User: The target is adenylate kinase from Actinomycetes.

Target sequence: MKQAPVPRRQGAKPAAAMPGRGRKWDRIMIRLLIIGPPGSGKGTQAEQLARHFGIPAVSTGEIFRSNVSEETELGNQAASYLDGGDFVPDHLTNALVRDRLVDSDLQEGFLLDGYPRTAPQVQELDTMLANQGFALDAVIELHAPDAVLEQRMRRRAADQGRSDDTVDVFRRRLDLYHRETHEVVSVYAGRGILVSVDGSGEPGDITGAAITAVEKFLRGRLSGH

Starting binder: DDDDDDEAEIEKRFFRLIIKLFKDPDEDTAEELIELMSDFDGDIDLFDFADDALEYYIDKQDQ

Structure prediction before any mutation:
């Protein structure tokens, strides 16, 4: 007894050739940002969310470290600035992000952590994505009370055997975050793509809440088309 | 202005320490970077790169 003819391989068509229907996430080109204060566990949440959605997680710290340690042209240009040359891109961070976003592994989606941090950087990111024909799908904001964030940092420092000096640096970072980030969050909220997530619970609970909130948001956008 | 020149020198010193810590992690570099970060009121990206460099250093010590 022969089986009925096997259907063609599952959905192998390029995304550009399909209407984008089939499964809720058939869009395959999910582009996310994550924003959150220091101590929010943003890096861990970025990794878990990226894994869930099947997209690469990218952070500005990782981009910079890679360029420095691998001695890329950008990494070497950054180092030459120290030797008294005036040659440094006016916005090293922008150059690093721009260079990374054109890499082939990011063309079908990504989760970006650590950028943008300022309103001018929002405009730079808009330009970078528009040049590739892309747009952001959602911006995830983690929020938690400063006291909760500080307590987490103290617990982490104690686990790593670090002194109270790291707490003063952490408070400084919180101050800088609050001064710079509210404008960025306001812009993305005004565009209707901000997804706020309570970051004050346990890491696993935060991950579950973030996944649920982002999936609900993306589902609503797909249904509205 | 003198303040602008001082900020540029502080940022160059930050940048140098960040690069050094990524390439060749060592305790003296990490301690100097922590000291500068406590009063830093400049570029937020540079501050975040410094924080990332310190986390990288800490991870290397735990291995």
């Amino acid at each position: 007894m022969k089986q009925a003819p096997v259907p063609r391989r599952q959905g192998a068509k390029p995304a550009a050739a399909m209407p984008g229907r089939g499964r809720k996430w058939d869009r395959i080109m999910i582009r996310l940002l994550i924003i959150g204060p220091p101590g929010s566990g943003k890096g861990t949440q970025a990794e878990q969310l990226a894994r869930h959605f099947g997209i690469p997680a990218v952070s500005t710290g990782e981009i910079f470290r890679s360029n420095v340690s691998e001695e890329t042209e950008l990494g070497n240009q950054a180092a030459s600035y120290l030797d008294g040359g005036d040659f440094v891109p006016d916005h090293l961070t922008n150059a690093l992000v721009r260079d990374r976003l054109v890499d082939s592994d990011l063309q079908e989606g990504f989760l970006l952590d650590g950028y943008p941090r300022t309103a001018p950087q929002v405009q730079e990111l808009d330009t970078m994505l528009a040049n590739q024909g892309f747009a952001l799908d959602a911006v995830i904001e983690l929020h938690a009370p400063d006291a909760v964030l500080e307590q987490r940092m103290r617990r982490r420092a104690a686990d790593q055997g670090r002194s109270d000096d790291t707490v003063d640096v952490f408070r400084r970072r919180l101050d800088l975050y609050h001064r710079e980030t509210h404008e960025v969050v306001s812009v993305y909220a005004g565009r209707g793509i901000l997804v706020s997530v309570d970051g004050s619970g346990e890491p696993g609970d935060i991950t579950g809440a973030a996944i649920t909130a982002v999936e609900k948001f993306l589902r609503g956008r797909l249904s509205g088309h | 202005d003198d303040d602008d020149d001082d900020e540029a020198e502080i940022e160059k010193r930050f940048f140098r320490l960040i690069i050094k810590l990524f390439k060749d992690p060592d305790e003296d570099t990490a301690e100097e970077l922590i000291e500068l970060m406590s009063d830093f009121d400049g570029d937020i990206d540079l501050f975040d790169f410094a924080d990332d460099a310190l986390e990288y250093y800490i991870d290397k010590q735990d291995q």

All structures and binding effects here are predicted by computation rather than measured. What do the binder replacements F40Y and Y56E do?

Expert: Predicted affinity decreases. Originally, the binder's Phe40 makes a backbone hydrogen bond to target Arg172, and its Tyr56 rests against target Arg65. The mutant has no reliable pose, so its contacts are unknown.

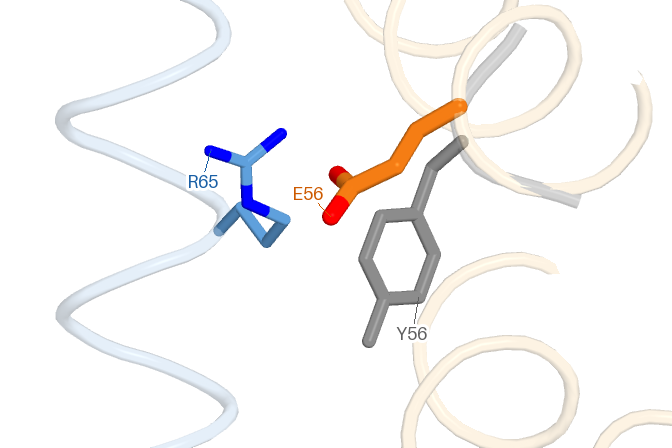
Y56E overlaid on the earlier pose near target Arg65, with the old side chain gray, the new one orange and target residues blue. Each close-up shows one of several predicted models, with close polar atoms joined by dashes; the text follows the consensus of the predictions, so the two can differ.

User: What about Y56E with R16W?

Expert: Again, predicted affinity decreases, with no clear placement. Binder Arg16, in helix 1, normally touches target Leu82. The shared Y56E suggests that glutamate cannot replace a ring against target Arg65, but it is never tested alone.

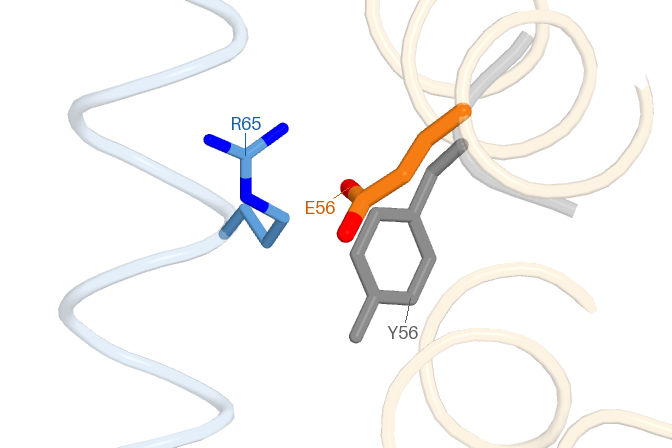
Y56E overlaid on the earlier pose beside target Arg65.

User: And I18Y, F22L and D48Y?

Expert: These decrease predicted affinity. Binder Ile18 and Phe22 originally meet target Phe64, while binder Asp48 forms salt bridges with target Arg117 and Arg173. Losing that charge may hurt, though the mutant's pose is uncertain.

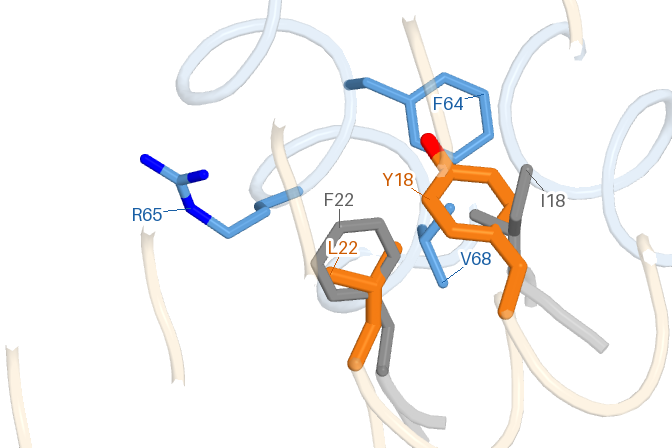
F22L and I18Y near target Phe64, Arg65 and Val68.

User: How does F22L fare with K23R?

Expert: Predicted affinity decreases sharply. Binder Phe22 starts against target Phe64 and Arg65, and binder Lys23 against target Val68. Both replacements are conservative, and without a dependable pose the loss is unexplained.

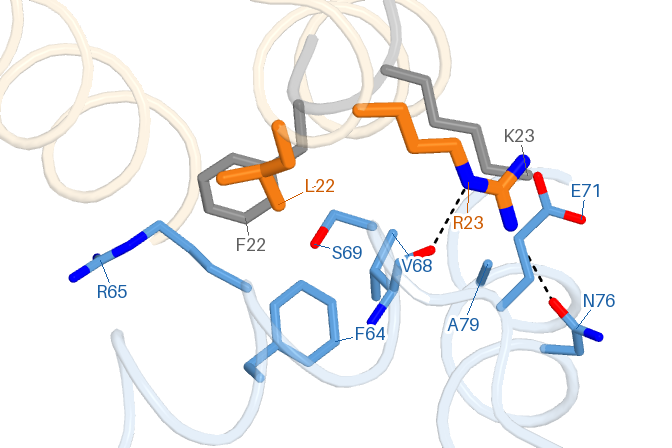
F22L and K23R near target Phe64, Arg65, Val68 and Glu71.

User: What happens with I18F, F40K and Y56W?

Expert: There is a large decrease in predicted affinity, and no settled pose. Bulkier groups might crowd target Phe64 and Arg65, or the new lysine might repel target Arg172.

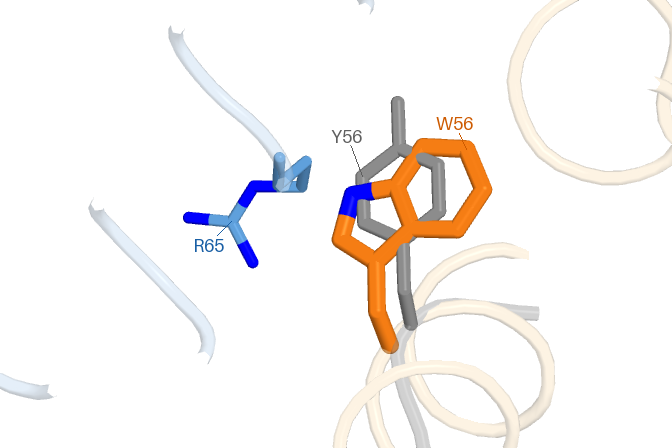
Y56W overlaid on the earlier pose beside target Arg65.

User: And K23L with F40L?

Expert: Predicted affinity decreases greatly. The original residues touch target Val68 and Arg172, respectively, but the leucines cannot be placed reliably, leaving the cause open. The starting design remains the running best.

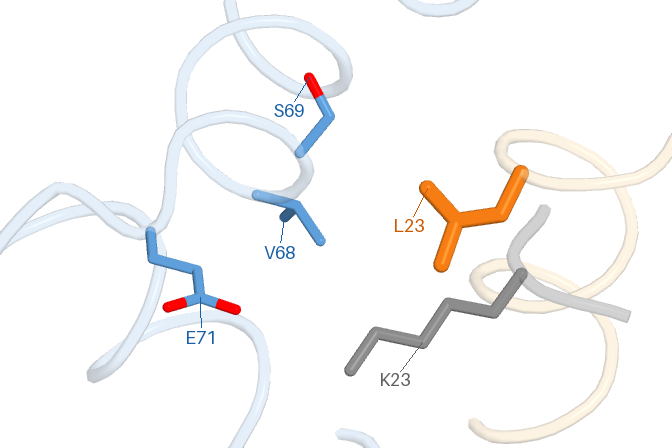
K23L near target Val68, Ser69 and Glu71.

User: What do D41S and D45T do?

Expert: They increase predicted affinity and enter the running best. In the binder's loop, Ser41 only grazes target Arg172, giving up salt bridges to Arg172 and Arg179. Binder Thr45 trades hydrogen bonds with target Thr93 and Gln121 for packing against Pro89. Its methyl group may suit that nonpolar ring, though neither replacement is isolated.

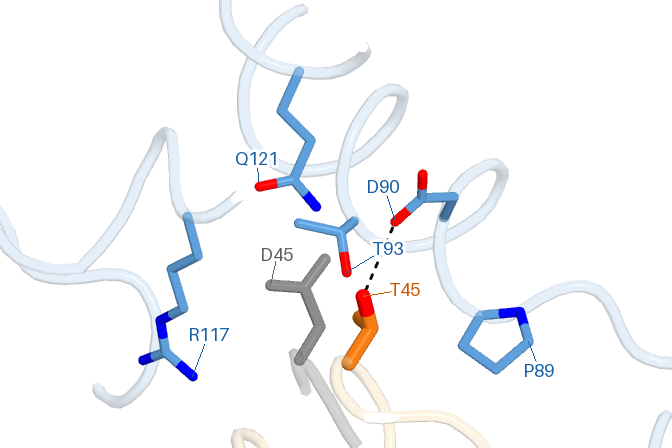
D45T among target Pro89, Thr93 and Gln121.

User: How about K12R, F40W and I44M?

Expert: Predicted affinity increases, and all three carry forward. Where lysine only brushes the target, binder Arg12 lies against target Tyr81, Leu82 and Gly84. Binder Trp40 keeps the backbone bond to target Arg172, and binder Met44 retains target Leu176 but loses Glu180. Arginine's broader contact is one plausible contributor.

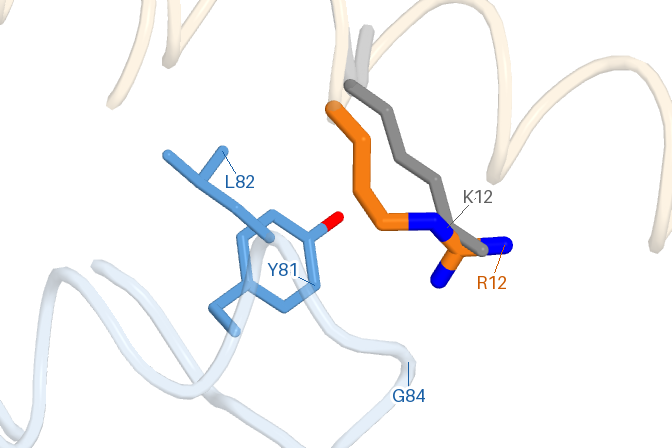
K12R beside target Tyr81, Leu82 and Gly84.

User: What does D52A do alone?

Expert: It decreases predicted affinity. Binder Asp52, in helix 3, hydrogen bonds to target Thr60 and the Gly61 backbone, and pairs with target Arg117. Alanine keeps only the packing against Gly61, so the carboxylate's polar contacts probably matter.

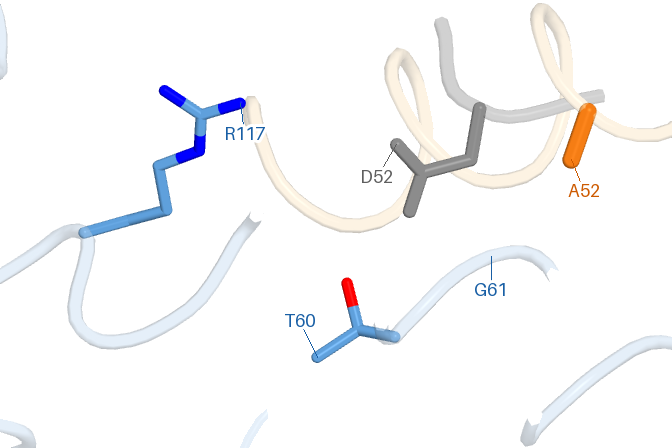
D52A near target Thr60, Gly61 and Arg117.

User: And L46R with F47V?

Expert: Predicted affinity decreases steeply, and the pose becomes uncertain. Binder Leu46 normally meets target Pro89, while binder Phe47 covers target Arg172, Arg173 and Leu176. Adding charge and shrinking the ring to valine may both disrupt nonpolar packing.

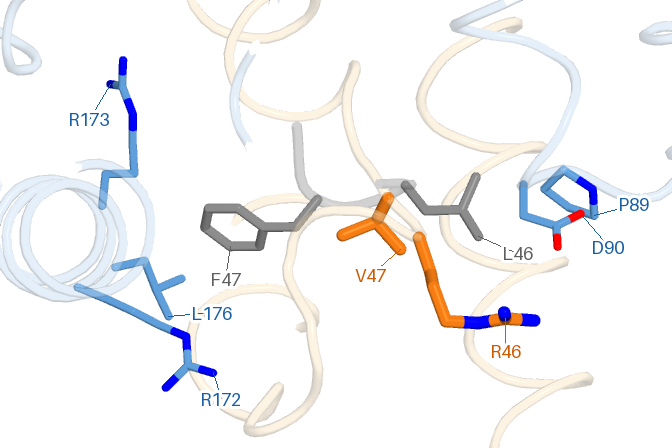
F47V and L46R near target Pro89, Arg172, Arg173 and Leu176.

User: What about F22I?

Expert: Predicted affinity increases greatly, making this the running best. Binder Ile22 keeps target Phe64 and Arg65, leaves Gly61, and gains Val68 and Ser69. The pose shifts, bringing binder Ile19 against target Phe64, Val68 and Ala78. Isoleucine's branching near the backbone may fit this patch particularly well; the leucine mutants carry other replacements, so they offer no clean comparison.

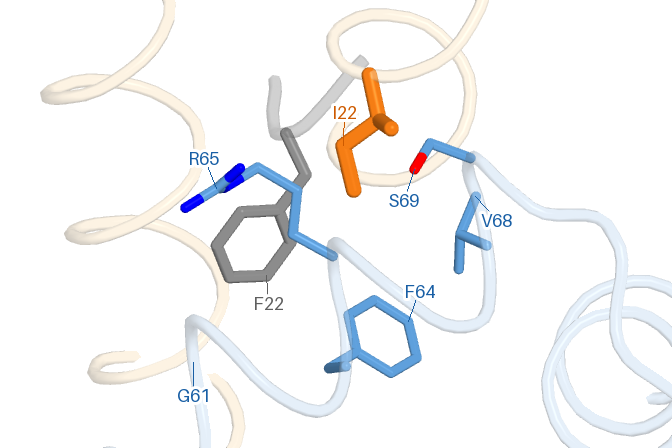
F22I among target Phe64, Arg65, Val68 and Ser69.

User: What follows from F15L and I18T?

Expert: Predicted affinity is about unchanged, so neither is kept. Binder Leu15 retains target Phe64 and exchanges Tyr81 and Pro89 for Leu82 and Phe87. Binder Thr18 still touches target Phe64, so smaller side chains seem to preserve enough packing.

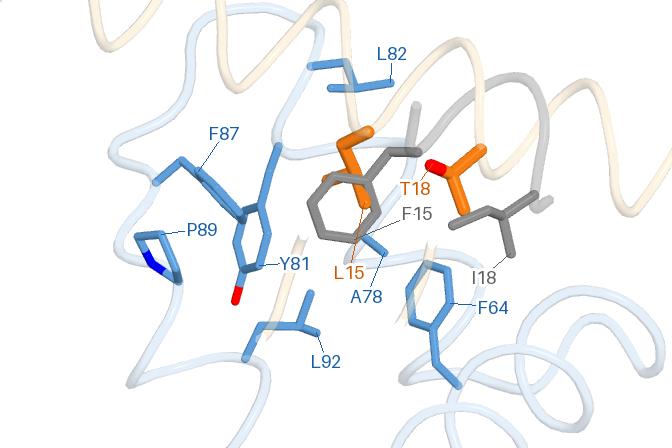
F15L and I18T near target Phe64, Tyr81, Leu82 and Phe87.

User: And F49Y with D62N?

Expert: An increase in predicted affinity puts both into the running best. Binder Tyr49 keeps the ring's contacts with target Thr60, Gly61 and Phe64 and adds a hydrogen bond to Thr93. Binder position 62 has no lasting contact before or after, making the new hydroxyl the likelier, though unproven, cause.

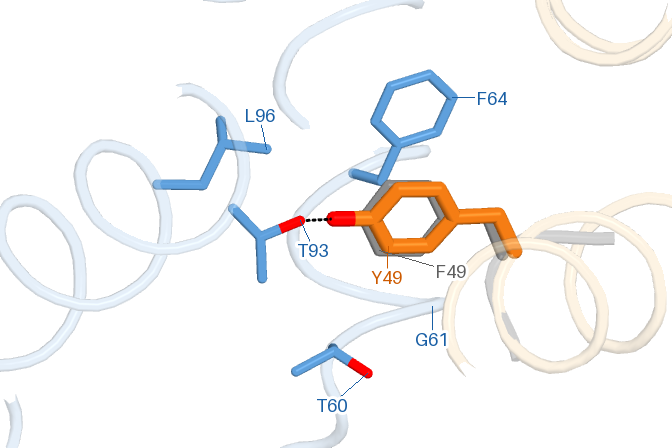
F49Y among target Thr60, Gly61, Phe64 and Thr93.

User: How do D28E and F47L fare?

Expert: Predicted affinity holds roughly level, and the running best stands. Neither acid at binder position 28 engages the target consistently. Binder Leu47 only skims target Arg173 and Leu176, where phenylalanine packs, suggesting that the ring is dispensable.

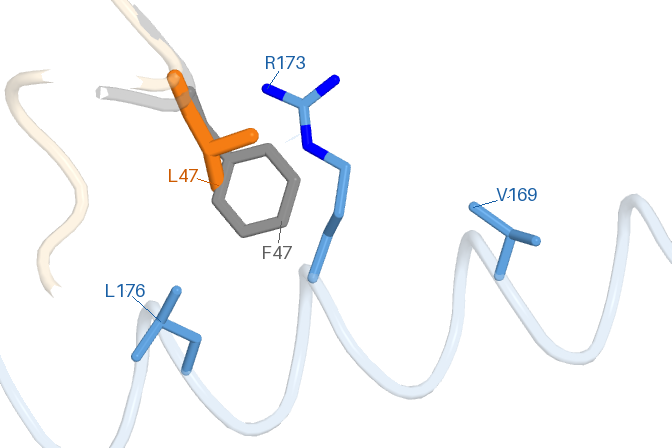
F47L near target Val169, Arg173 and Leu176.

User: What about D43A and D48R?

Expert: Predicted affinity decreases sharply, with no trustworthy pose. Binder Asp43 sits near the like-charged target Glu180, while binder Asp48 pairs with target Arg117. Turning that attraction into repulsion may outweigh any relief from alanine.

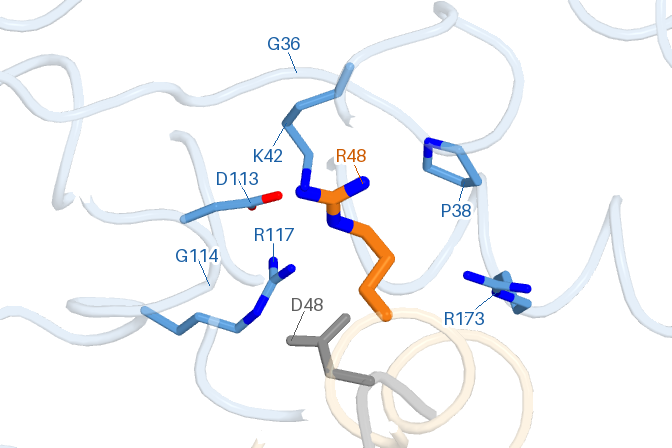
D48R overlaid on the earlier pose near target Arg117 and Arg173.

User: And S38E with D51Y?

Expert: This mutant decreases predicted affinity. Binder Glu38, in helix 2, keeps the backbone bond to target Arg172 but leaves Val169 and approaches the acidic Asp165 and Asp168. Binder Tyr51 swaps a salt bridge with target Arg173 for packing against Pro38, Val169, Phe170 and Arg173. The pose shifts, and poorer charge matching may outweigh the added packing.

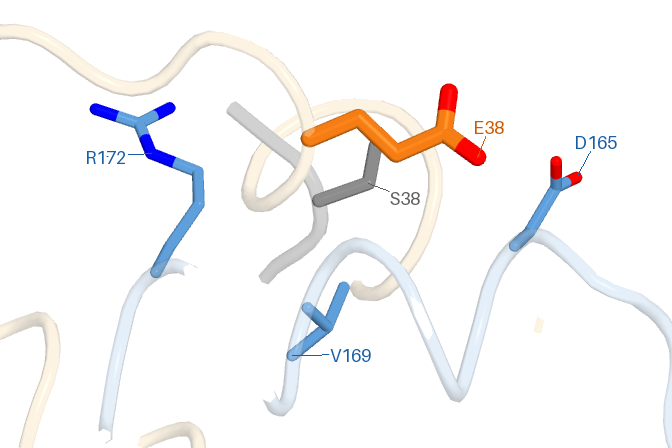
S38E near target Asp165, Val169 and Arg172.

User: Which design is best overall?

Expert: The one carrying K12R, F22I, F40W, D41S, I44M, D45T, F49Y and D62N. Its predicted affinity is far above the start's, and its interface is modelled with confidence.

Final binder: DDDDDDEAEIERRFFRLIIKLIKDPDEDTAEELIELMSDWSGDMTLFDYADDALEYYIDKQNQ

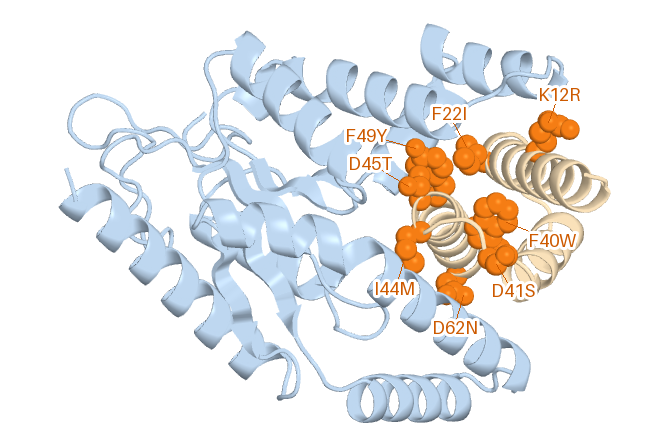
The final complex, with the target pale blue, the binder pale orange and side chains that differ from the start as orange spheres.

User: What does this target want from a binder?

Expert: The predictions favor nonpolar side chains at binder positions 15, 19 and 22, covering target Phe64, Val68 and Leu82, with the clearest evidence for Ile22. In helix 3, they favor a ring with a hydroxyl at 49, reaching target Thr93, and acids at 48, 51 and 52, facing target Arg117, Arg173 and Arg65. Of these acids, only Asp52 is tested alone. Binder Arg12, Met44 and Thr45 belong to favorable combinations, while leucine at 15 or 47 and threonine at 18 appear tolerated.

The predictions disfavor removing those acids or reversing the charge at 48. Combined replacements also caution against an acid at binder position 38, aromatic bulk at 18, charge at 46, and replacing Lys23 or Tyr56.